# Nanobody variants against a Clostridium transcription factor

The target was a putative phage-related transcriptional factor from Clostridium, possibly a single domain of it.

Target sequence: MIKIYISDLLGKYKKNQAWLAQETGIRPASISNFYYEKVKRIELDQLEAIYKAFKQLDKNIKFTDIINIVDNEEKAKD

Starting nanobody (VHH): EVQLVESGGGLVQPGGSLTLSCAASGSSSSILNAAWYRQAPGKKRELVAGISPYVETNYMDSVKGRFTISRDNAKNSVYLQMNSLRAEDTAVYYCAALLLDRRSGIIDLLYWGQGTLVTVSS

Co-folded model of the target and the binder:
């Protein structure tokens, strides 16, 4: 299954959806869909912009820290 | 229309090696995140290894040091090199991936192959 870690990352770096919308240029409604994992389809440009935004906060951010293919047993990853 | 096609499964002795391949069919789709899962009879499917478009890898603990996931973007393919195989590695191995439609820039959710059987037996 696919896990999208946007809510976990925002919490970890003490940021909110508004910060991410501003930093990426993505519409707030789309950020909310990523936050609540309600996406059915993902635009590559949006995903790359999100990755770059978190990379500015932590140079060690990996792409798999944002989106990954996981087991159900790993969905609560820290 | 787009399919993930696994190959390379078979019968191998303990301590042996095997390379699994997974290719995305179709000229307009690219593999992004990909993973290998396995399922032995009567057991839960488990994630074996994953790889990102940036070649970031992860492995389940029992295969670390023995299995290597890799990718070849020119062939639109992902591989699992399995070394030092053990009886407990016997399972049907499934490829799963996110596929990018290069024309639209849209990523479709997870696709699955049909599986390839790996049997590790004397």
């Amino acid at each position: 299954m696919i896990k999208i870690y946007i809510s976990d990352l925002l919490g970890k770096y003490k940021k909110n959806q508004a910060w991410l919308a501003q930093e990426t240029g993505i519409r707030p409604a789309s950020i909310s869909n990523f936050y609540y994992e309600k996406v059915k389809r993902i635009e590559l440009d949006q995903l790359e912009a999100i990755y770059k935004a978190f990379k500015q906060l932590d140079k060690n951010i990996k792409f798999t820290d944002i989106i990954n293919i996981v087991d159900n047993e790993e969905k609560a990853k820290d | 229309e787009v399919q993930l096609v696994e190959s390379g499964g078979g019968l191998v002795q303990p301590g042996g090696s095997l390379t699994l391949s997974c290719a995305a069919s179709g000229s307009s789709s690219s593999i992004l995140n990909a993973a290998w899962y396995r399922q032995a009879p009567g057991k839960k499917r488990e994630l074996v290894a994953g790889i990102s478009p940036y070649v970031e890898t992860n492995y389940m603990d029992s295969v670390k040091g023995r299995f290597t996931i890799s990718r070849d973007n020119a062939k639109n393919s992902v591989y699992l090199q399995m070394n030092s195989l053990r009886a407990e590695d016997t399972a049907v191995y499934y490829c799963a991936a996110l596929l990018l439609d290069r024309r639209s820039g849209i990523i479709d959710l997870l696709y699955w192959g049909q599986g390839t059987l790996v049997t590790v037996s004397s």

The target's site combined hydrophobic residues (Ile2, Ile42, Leu44, Phe63, Ile67, Ile69) with accessible strand backbone and charged side chains. Numbering is sequential along each chain and follows no antibody scheme.

Each step made one or two swaps in the reference, the best binder so far. All structures and binding changes were predicted by computation, and none was checked by measurement.

## 1. Asn33Glu

Asn33Glu in CDR1 was predicted to weaken binding greatly. Asn33 had rested against target Phe63 and Ile69 and hydrogen-bonded to the Ile67 backbone. The variant had no reliable pose, but a negative charge probably suited these hydrophobic surroundings poorly.

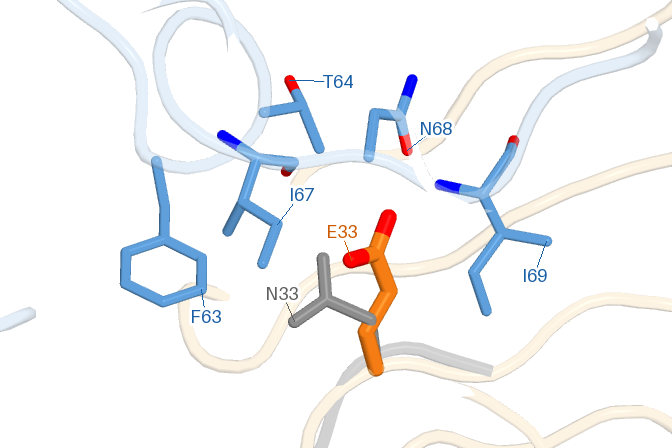
Asn33Glu overlaid on the reference pose, with the old side chain gray, the new one orange, and target residues including Phe63, Ile67 and Ile69 blue. These views use one predicted model apiece and draw its polar contacts as dashes; some don't hold up in repeat predictions, and the text doesn't count them.

## 2. Ile106Arg

Ile106Arg in CDR3 scored below the reference. Ile106 had lain against target Arg41 and Glu43. The new arginine may have repelled target Arg41, although its placement was uncertain.

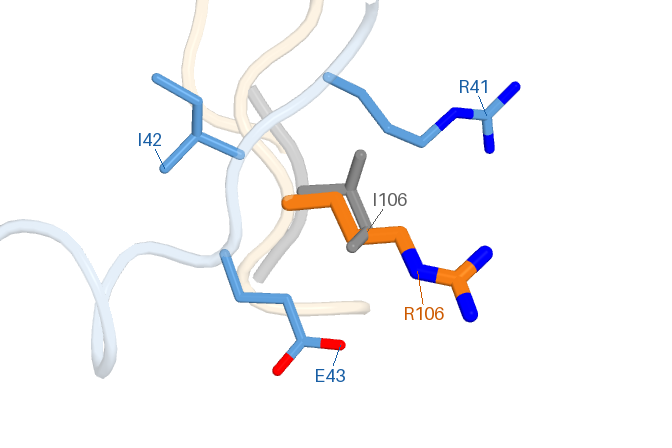
Ile106Arg with target Arg41, Ile42 and Glu43.

## 3. Leu98Tyr

With Leu98Tyr in CDR3, predicted affinity fell sharply. Leu98 had nestled against target Ile2 and Ile67. No dependable pose emerged, and the larger, more polar ring may simply not have fitted.

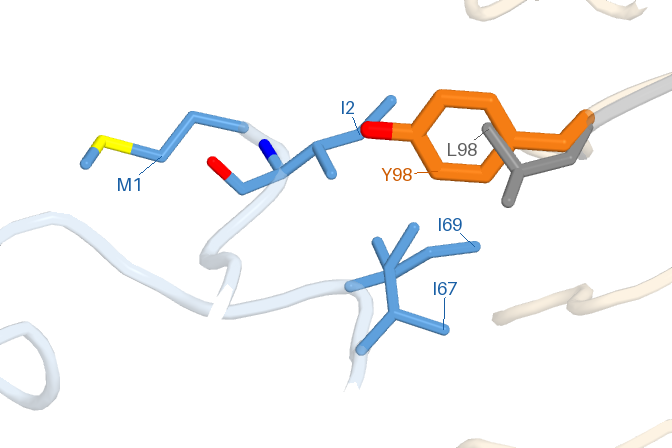
Leu98Tyr overlaid on the reference pose, with target Ile2, Ile67 and Ile69.

## 4. Glu56Arg and Ile107Tyr

Glu56Arg in CDR2 and Ile107Tyr in CDR3 made the nanobody far less likely to bind, by the model. Glu56 had hydrogen-bonded to the backbone of target Phe63 and Thr64, an acceptor role that arginine's side chain cannot fill. Ile107 had contacted target Ile42 and Leu44. The variant could not be placed reliably, and either swap could have been responsible.

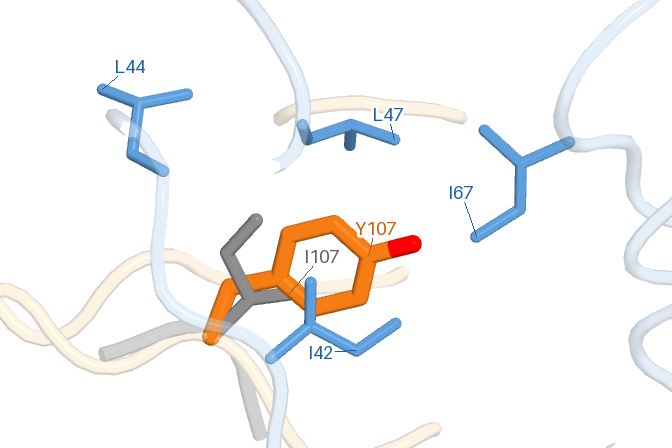
Ile107Tyr overlaid on the reference pose, with target Ile42, Leu44, Leu47 and Ile67.

## 5. Tyr54Arg and Gly105Phe

Tyr54Arg in CDR2 with Gly105Phe in CDR3 was predicted to weaken binding. Tyr54 had packed against target Tyr51 and Phe63, while Gly105 shared a backbone hydrogen bond with target Leu44. Lost aromatic packing was one plausible cause, but the pose was uncertain and neither swap was tested alone.

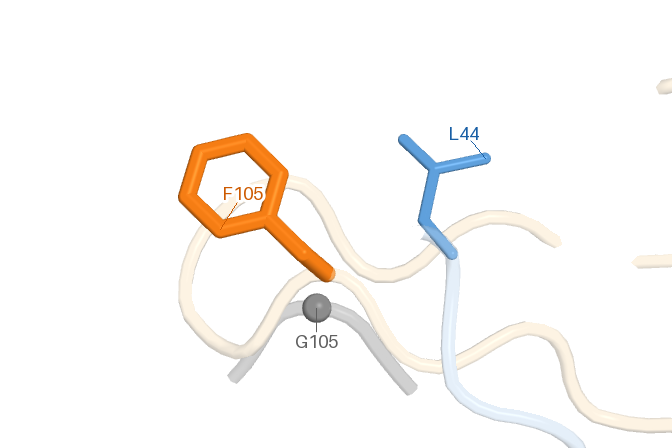
Gly105Phe with target Leu44.

## 6. Ala96Pro and Leu110Met

The CDR3 pair Ala96Pro and Leu110Met scored far below the reference. Ala96 had only grazed target Ile69, whereas Leu110 had covered target Met1, Ile2 and Ile69. Proline may have distorted the loop's base, or methionine may have fitted less well. No trustworthy pose distinguished these explanations.

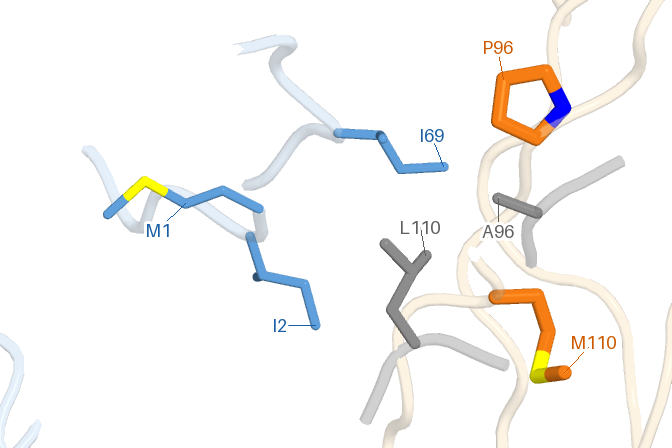
Ala96Pro and Leu110Met with target Met1, Ile2 and Ile69.

## 7. Gly105Arg

With Gly105Arg in CDR3, predicted affinity rose, and the variant became the reference. Arginine kept the backbone hydrogen bond to target Leu44, added packing against that residue, and formed salt bridges with target Asp45 and Glu48. Reaching this acidic helix probably outweighed the loss of packing between binder Ser52 and target Phe63.

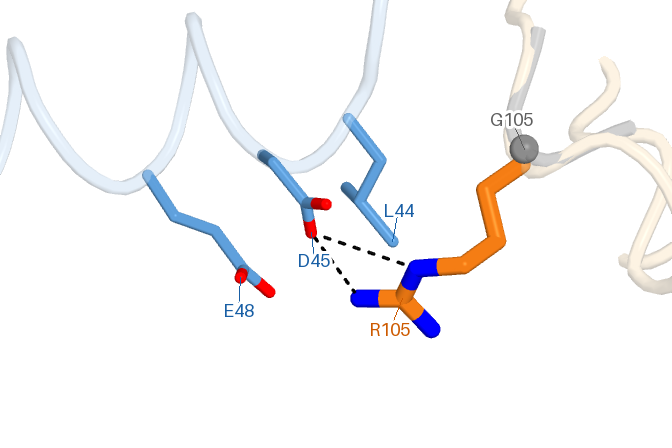
Gly105Arg with target Leu44, Asp45 and Glu48.

## 8. Ile107Arg

Ile107Arg in CDR3 was predicted to weaken binding severely. Ile107 had paired its backbone with target Ile42 and laid its side chain against Ile42 and Leu44. The new pose was uncertain, but this hydrophobic patch probably disfavored a long, charged side chain.

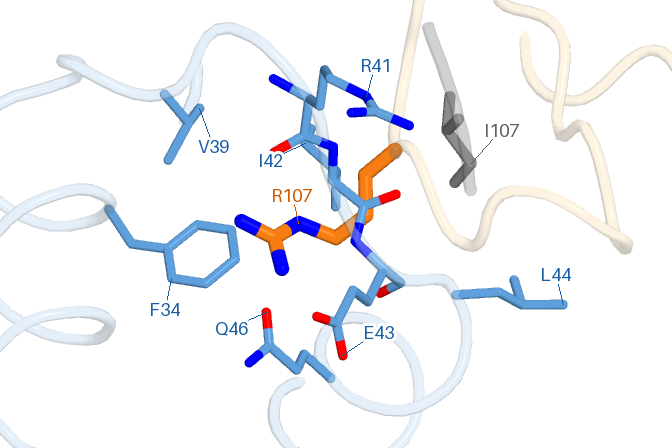
Ile107Arg overlaid on the reference pose, with target Arg41, Ile42 and Leu44.

## 9. Ser52His

Ser52His in CDR2 left the design much less likely to bind, by the model. Ser52 had only brushed target Thr64, and the variant lacked a reliable pose, so contacts did not explain the result. Histidine may have been too bulky.

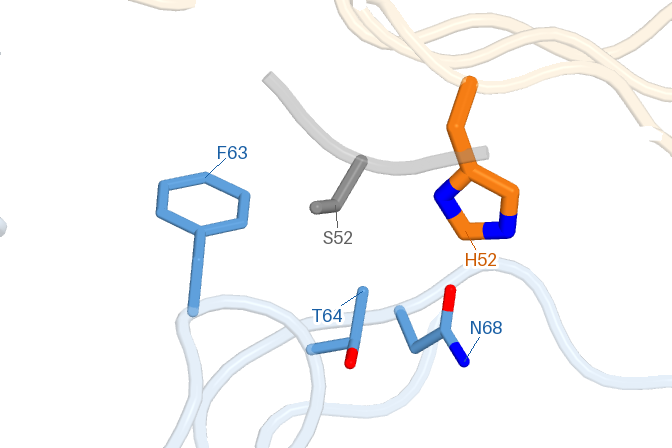
Ser52His with target Phe63, Thr64 and Asn68.

## 10. Leu32Tyr

Leu32Tyr in CDR1 was predicted to strengthen binding greatly and was carried forward. Leu32 had made no consistent target contact, whereas tyrosine packed against target Leu44, Leu47 and Phe63. Its ring apparently reached hydrophobic helix surfaces that the shorter leucine had missed.

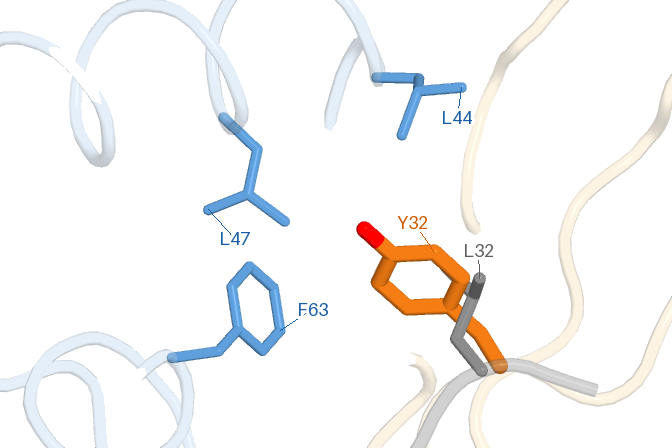
Leu32Tyr with target Leu44, Leu47 and Phe63.

## 11. Ser52Asn and Ile107Trp

With Ser52Asn in CDR2 and Ile107Trp in CDR3, predicted affinity fell steeply. Ser52 had lightly touched target Phe63 and Thr64, while Ile107 had bonded to the target's Ile42 backbone and leaned on Leu44. Both swaps added bulk, suggesting crowding, but no dependable pose showed where.

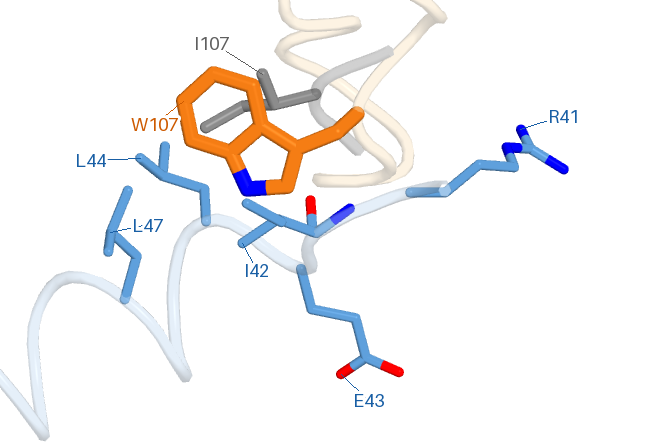
Ile107Trp overlaid on the reference pose, with target Ile42, Leu44 and Leu47.

## 12. Leu110Tyr

Leu110Tyr in CDR3 scored below the reference. Tyrosine retained the packing against target Met1 and Ile2 and added a hydrogen bond to the Ile2 backbone, but no longer packed against Ile69. The new bond apparently did not repay the lost hydrophobic contact.

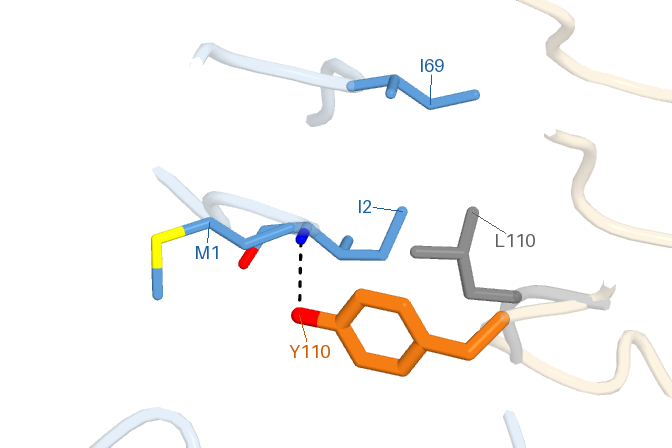
Leu110Tyr with target Met1, Ile2 and Ile69.

## 13. Asn33Leu and Leu109Phe

Asn33Leu in CDR1 and Leu109Phe in CDR3 made the design more likely to bind, by the model, and both entered the reference. Asn33 had by then packed only against target Ile69, and leucine also reached Phe63 and Ile67. Leu109 had contacted target Lys40 and Ile42, and phenylalanine added Ile2, Ile4, Val39, Arg41 and Ile67, plus a backbone hydrogen bond with Lys40.

Elsewhere, binder Glu56 gained a hydrogen bond to target Thr64, and binder Leu98 reached target Ile69. Fuller hydrophobic coverage probably helped, though neither swap could be credited alone.

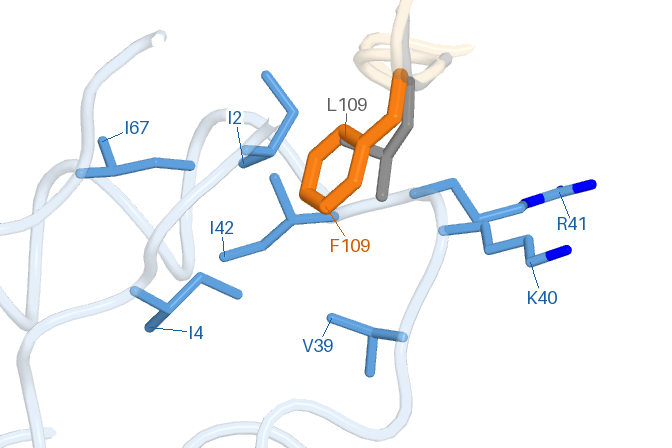
Leu109Phe with target Ile2, Ile4, Val39, Lys40, Ile42 and Ile67.

## 14. Phe109Met

Phe109Met in CDR3 scored far below the reference. The ring's broad packing and the backbone bond to target Lys40 gave way to a glancing contact with target Ile2. Binder Leu98 and Ile107 lost their packing against target Ile69 and Ile42, respectively, and framework Lys44 lost a salt bridge to target Glu73. Flexible methionine apparently could not anchor the loop as the ring had.

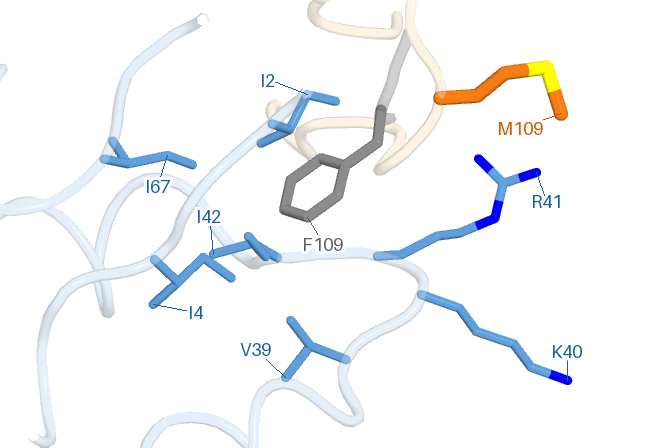
Phe109Met with target Ile2, Ile4, Lys40 and Ile42.

## 15. Glu56Leu and Ile107Trp

Glu56Leu in CDR2 with Ile107Trp in CDR3 was predicted to weaken binding greatly. Leucine's side chain could not reproduce glutamate's hydrogen bonds to target Phe63 and Thr64, and tryptophan may have overfilled isoleucine's place beside target Ile42 and Leu44. Both the pose and each swap's share remained uncertain.

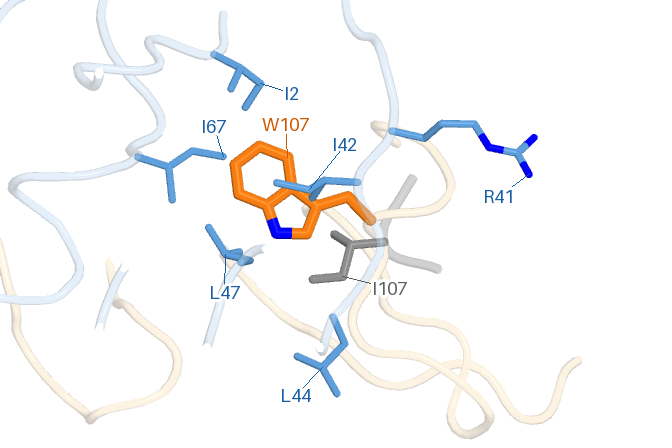
Ile107Trp overlaid on the reference pose, with target Ile42, Leu44 and Ile67.

## 16. Ile107Phe

With Ile107Phe in CDR3, predicted affinity fell. Phenylalanine preserved the backbone bond to target Ile42 and the packing against Ile42 and Leu44. Binder Leu33 gained contact with target Asn68, but binder Tyr32, Leu98 and Phe109 lost packing against target Leu47, Ile69 and Ile2, respectively. The larger ring seemed to fit at its neighbors' expense.

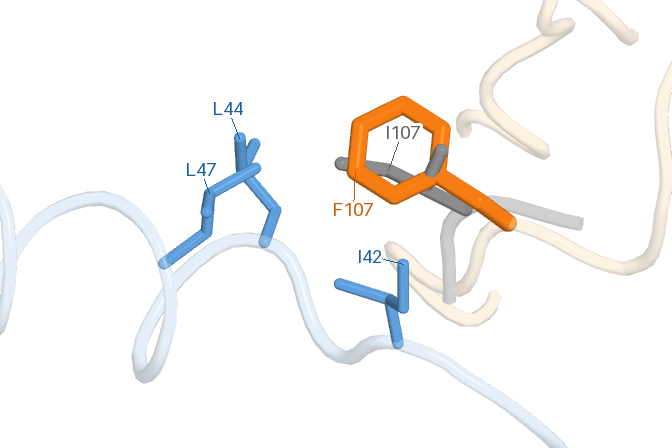
Ile107Phe with target Ile42, Leu44 and Leu47.

## 17. Phe109Asp

Phe109Asp in CDR3 made the nanobody far less likely to bind, by the model. Aspartate held none of the ring's contacts steadily, probably because a short, charged group suited the hydrophobic pocket poorly. The loop appeared to slip: the backbone bond to target Leu44 passed from binder Arg105 to Ser104, leaving Arg105 against target Glu43 and near the like-charged Arg41. Binder Tyr37 also lost its bond to target Met1, and binder Leu98 its packing against target Ile69.

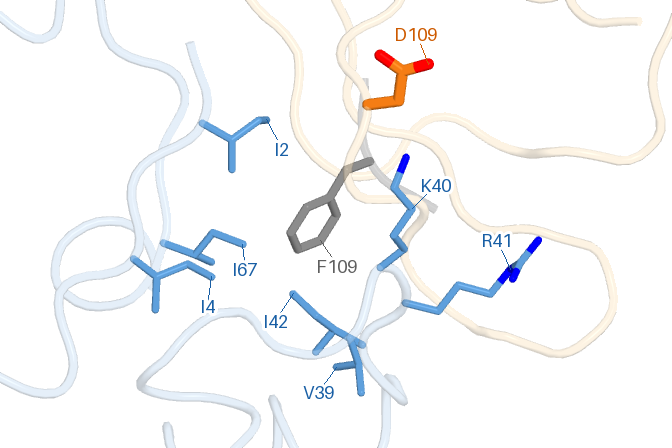
Phe109Asp with target Ile2, Ile4, Lys40 and Ile42.

## The best design and what the target favored

The best design came from step 13 and carried Leu32Tyr, Asn33Leu, Gly105Arg and Leu109Phe. It scored far above the start, with a confidently predicted interface.

Final sequence: EVQLVESGGGLVQPGGSLTLSCAASGSSSSIYLAAWYRQAPGKKRELVAGISPYVETNYMDSVKGRFTISRDNAKNSVYLQMNSLRAEDTAVYYCAALLLDRRSRIIDFLYWGQGTLVTVSS

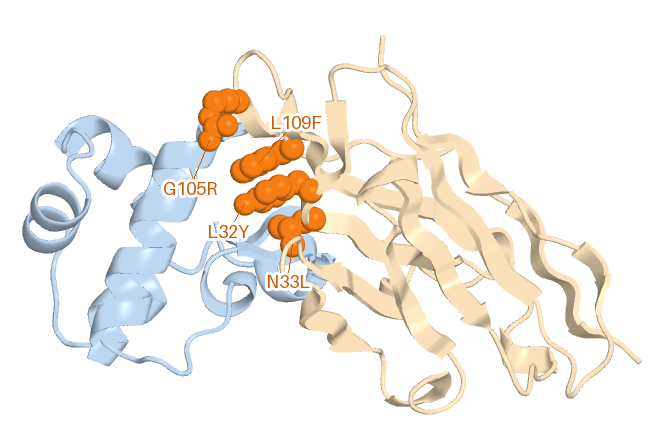
The final complex, with the target pale blue, the binder pale orange and the side chains changed from the start as orange spheres.

The predictions favored a CDR3 that hydrogen-bonded along the backbone of target Lys40, Ile42 and Leu44. On that loop, they preferred phenylalanine at 109 for the pocket around target Ile2, Ile4 and Ile42, compact isoleucine at 107, and arginine at 105 facing target Asp45. Leucines at binder 98 and 110 covered the area around target Ile2.

Around target Phe63, the favored binder had an aromatic ring at 32. It also had hydrophobic Leu33, aromatic Tyr54 and hydrogen-bond-accepting Glu56, although support for those three came from contacts and paired swaps.

In the binder, the predictions argued against negative charge at 33 or 109, arginine at 106 or 107, methionine at 109, and extra bulk at 52. Aromatic rings were favored where they reached additional hydrophobic surface, and disfavored at 98, 107 and 110, where aliphatic side chains already appeared to fit.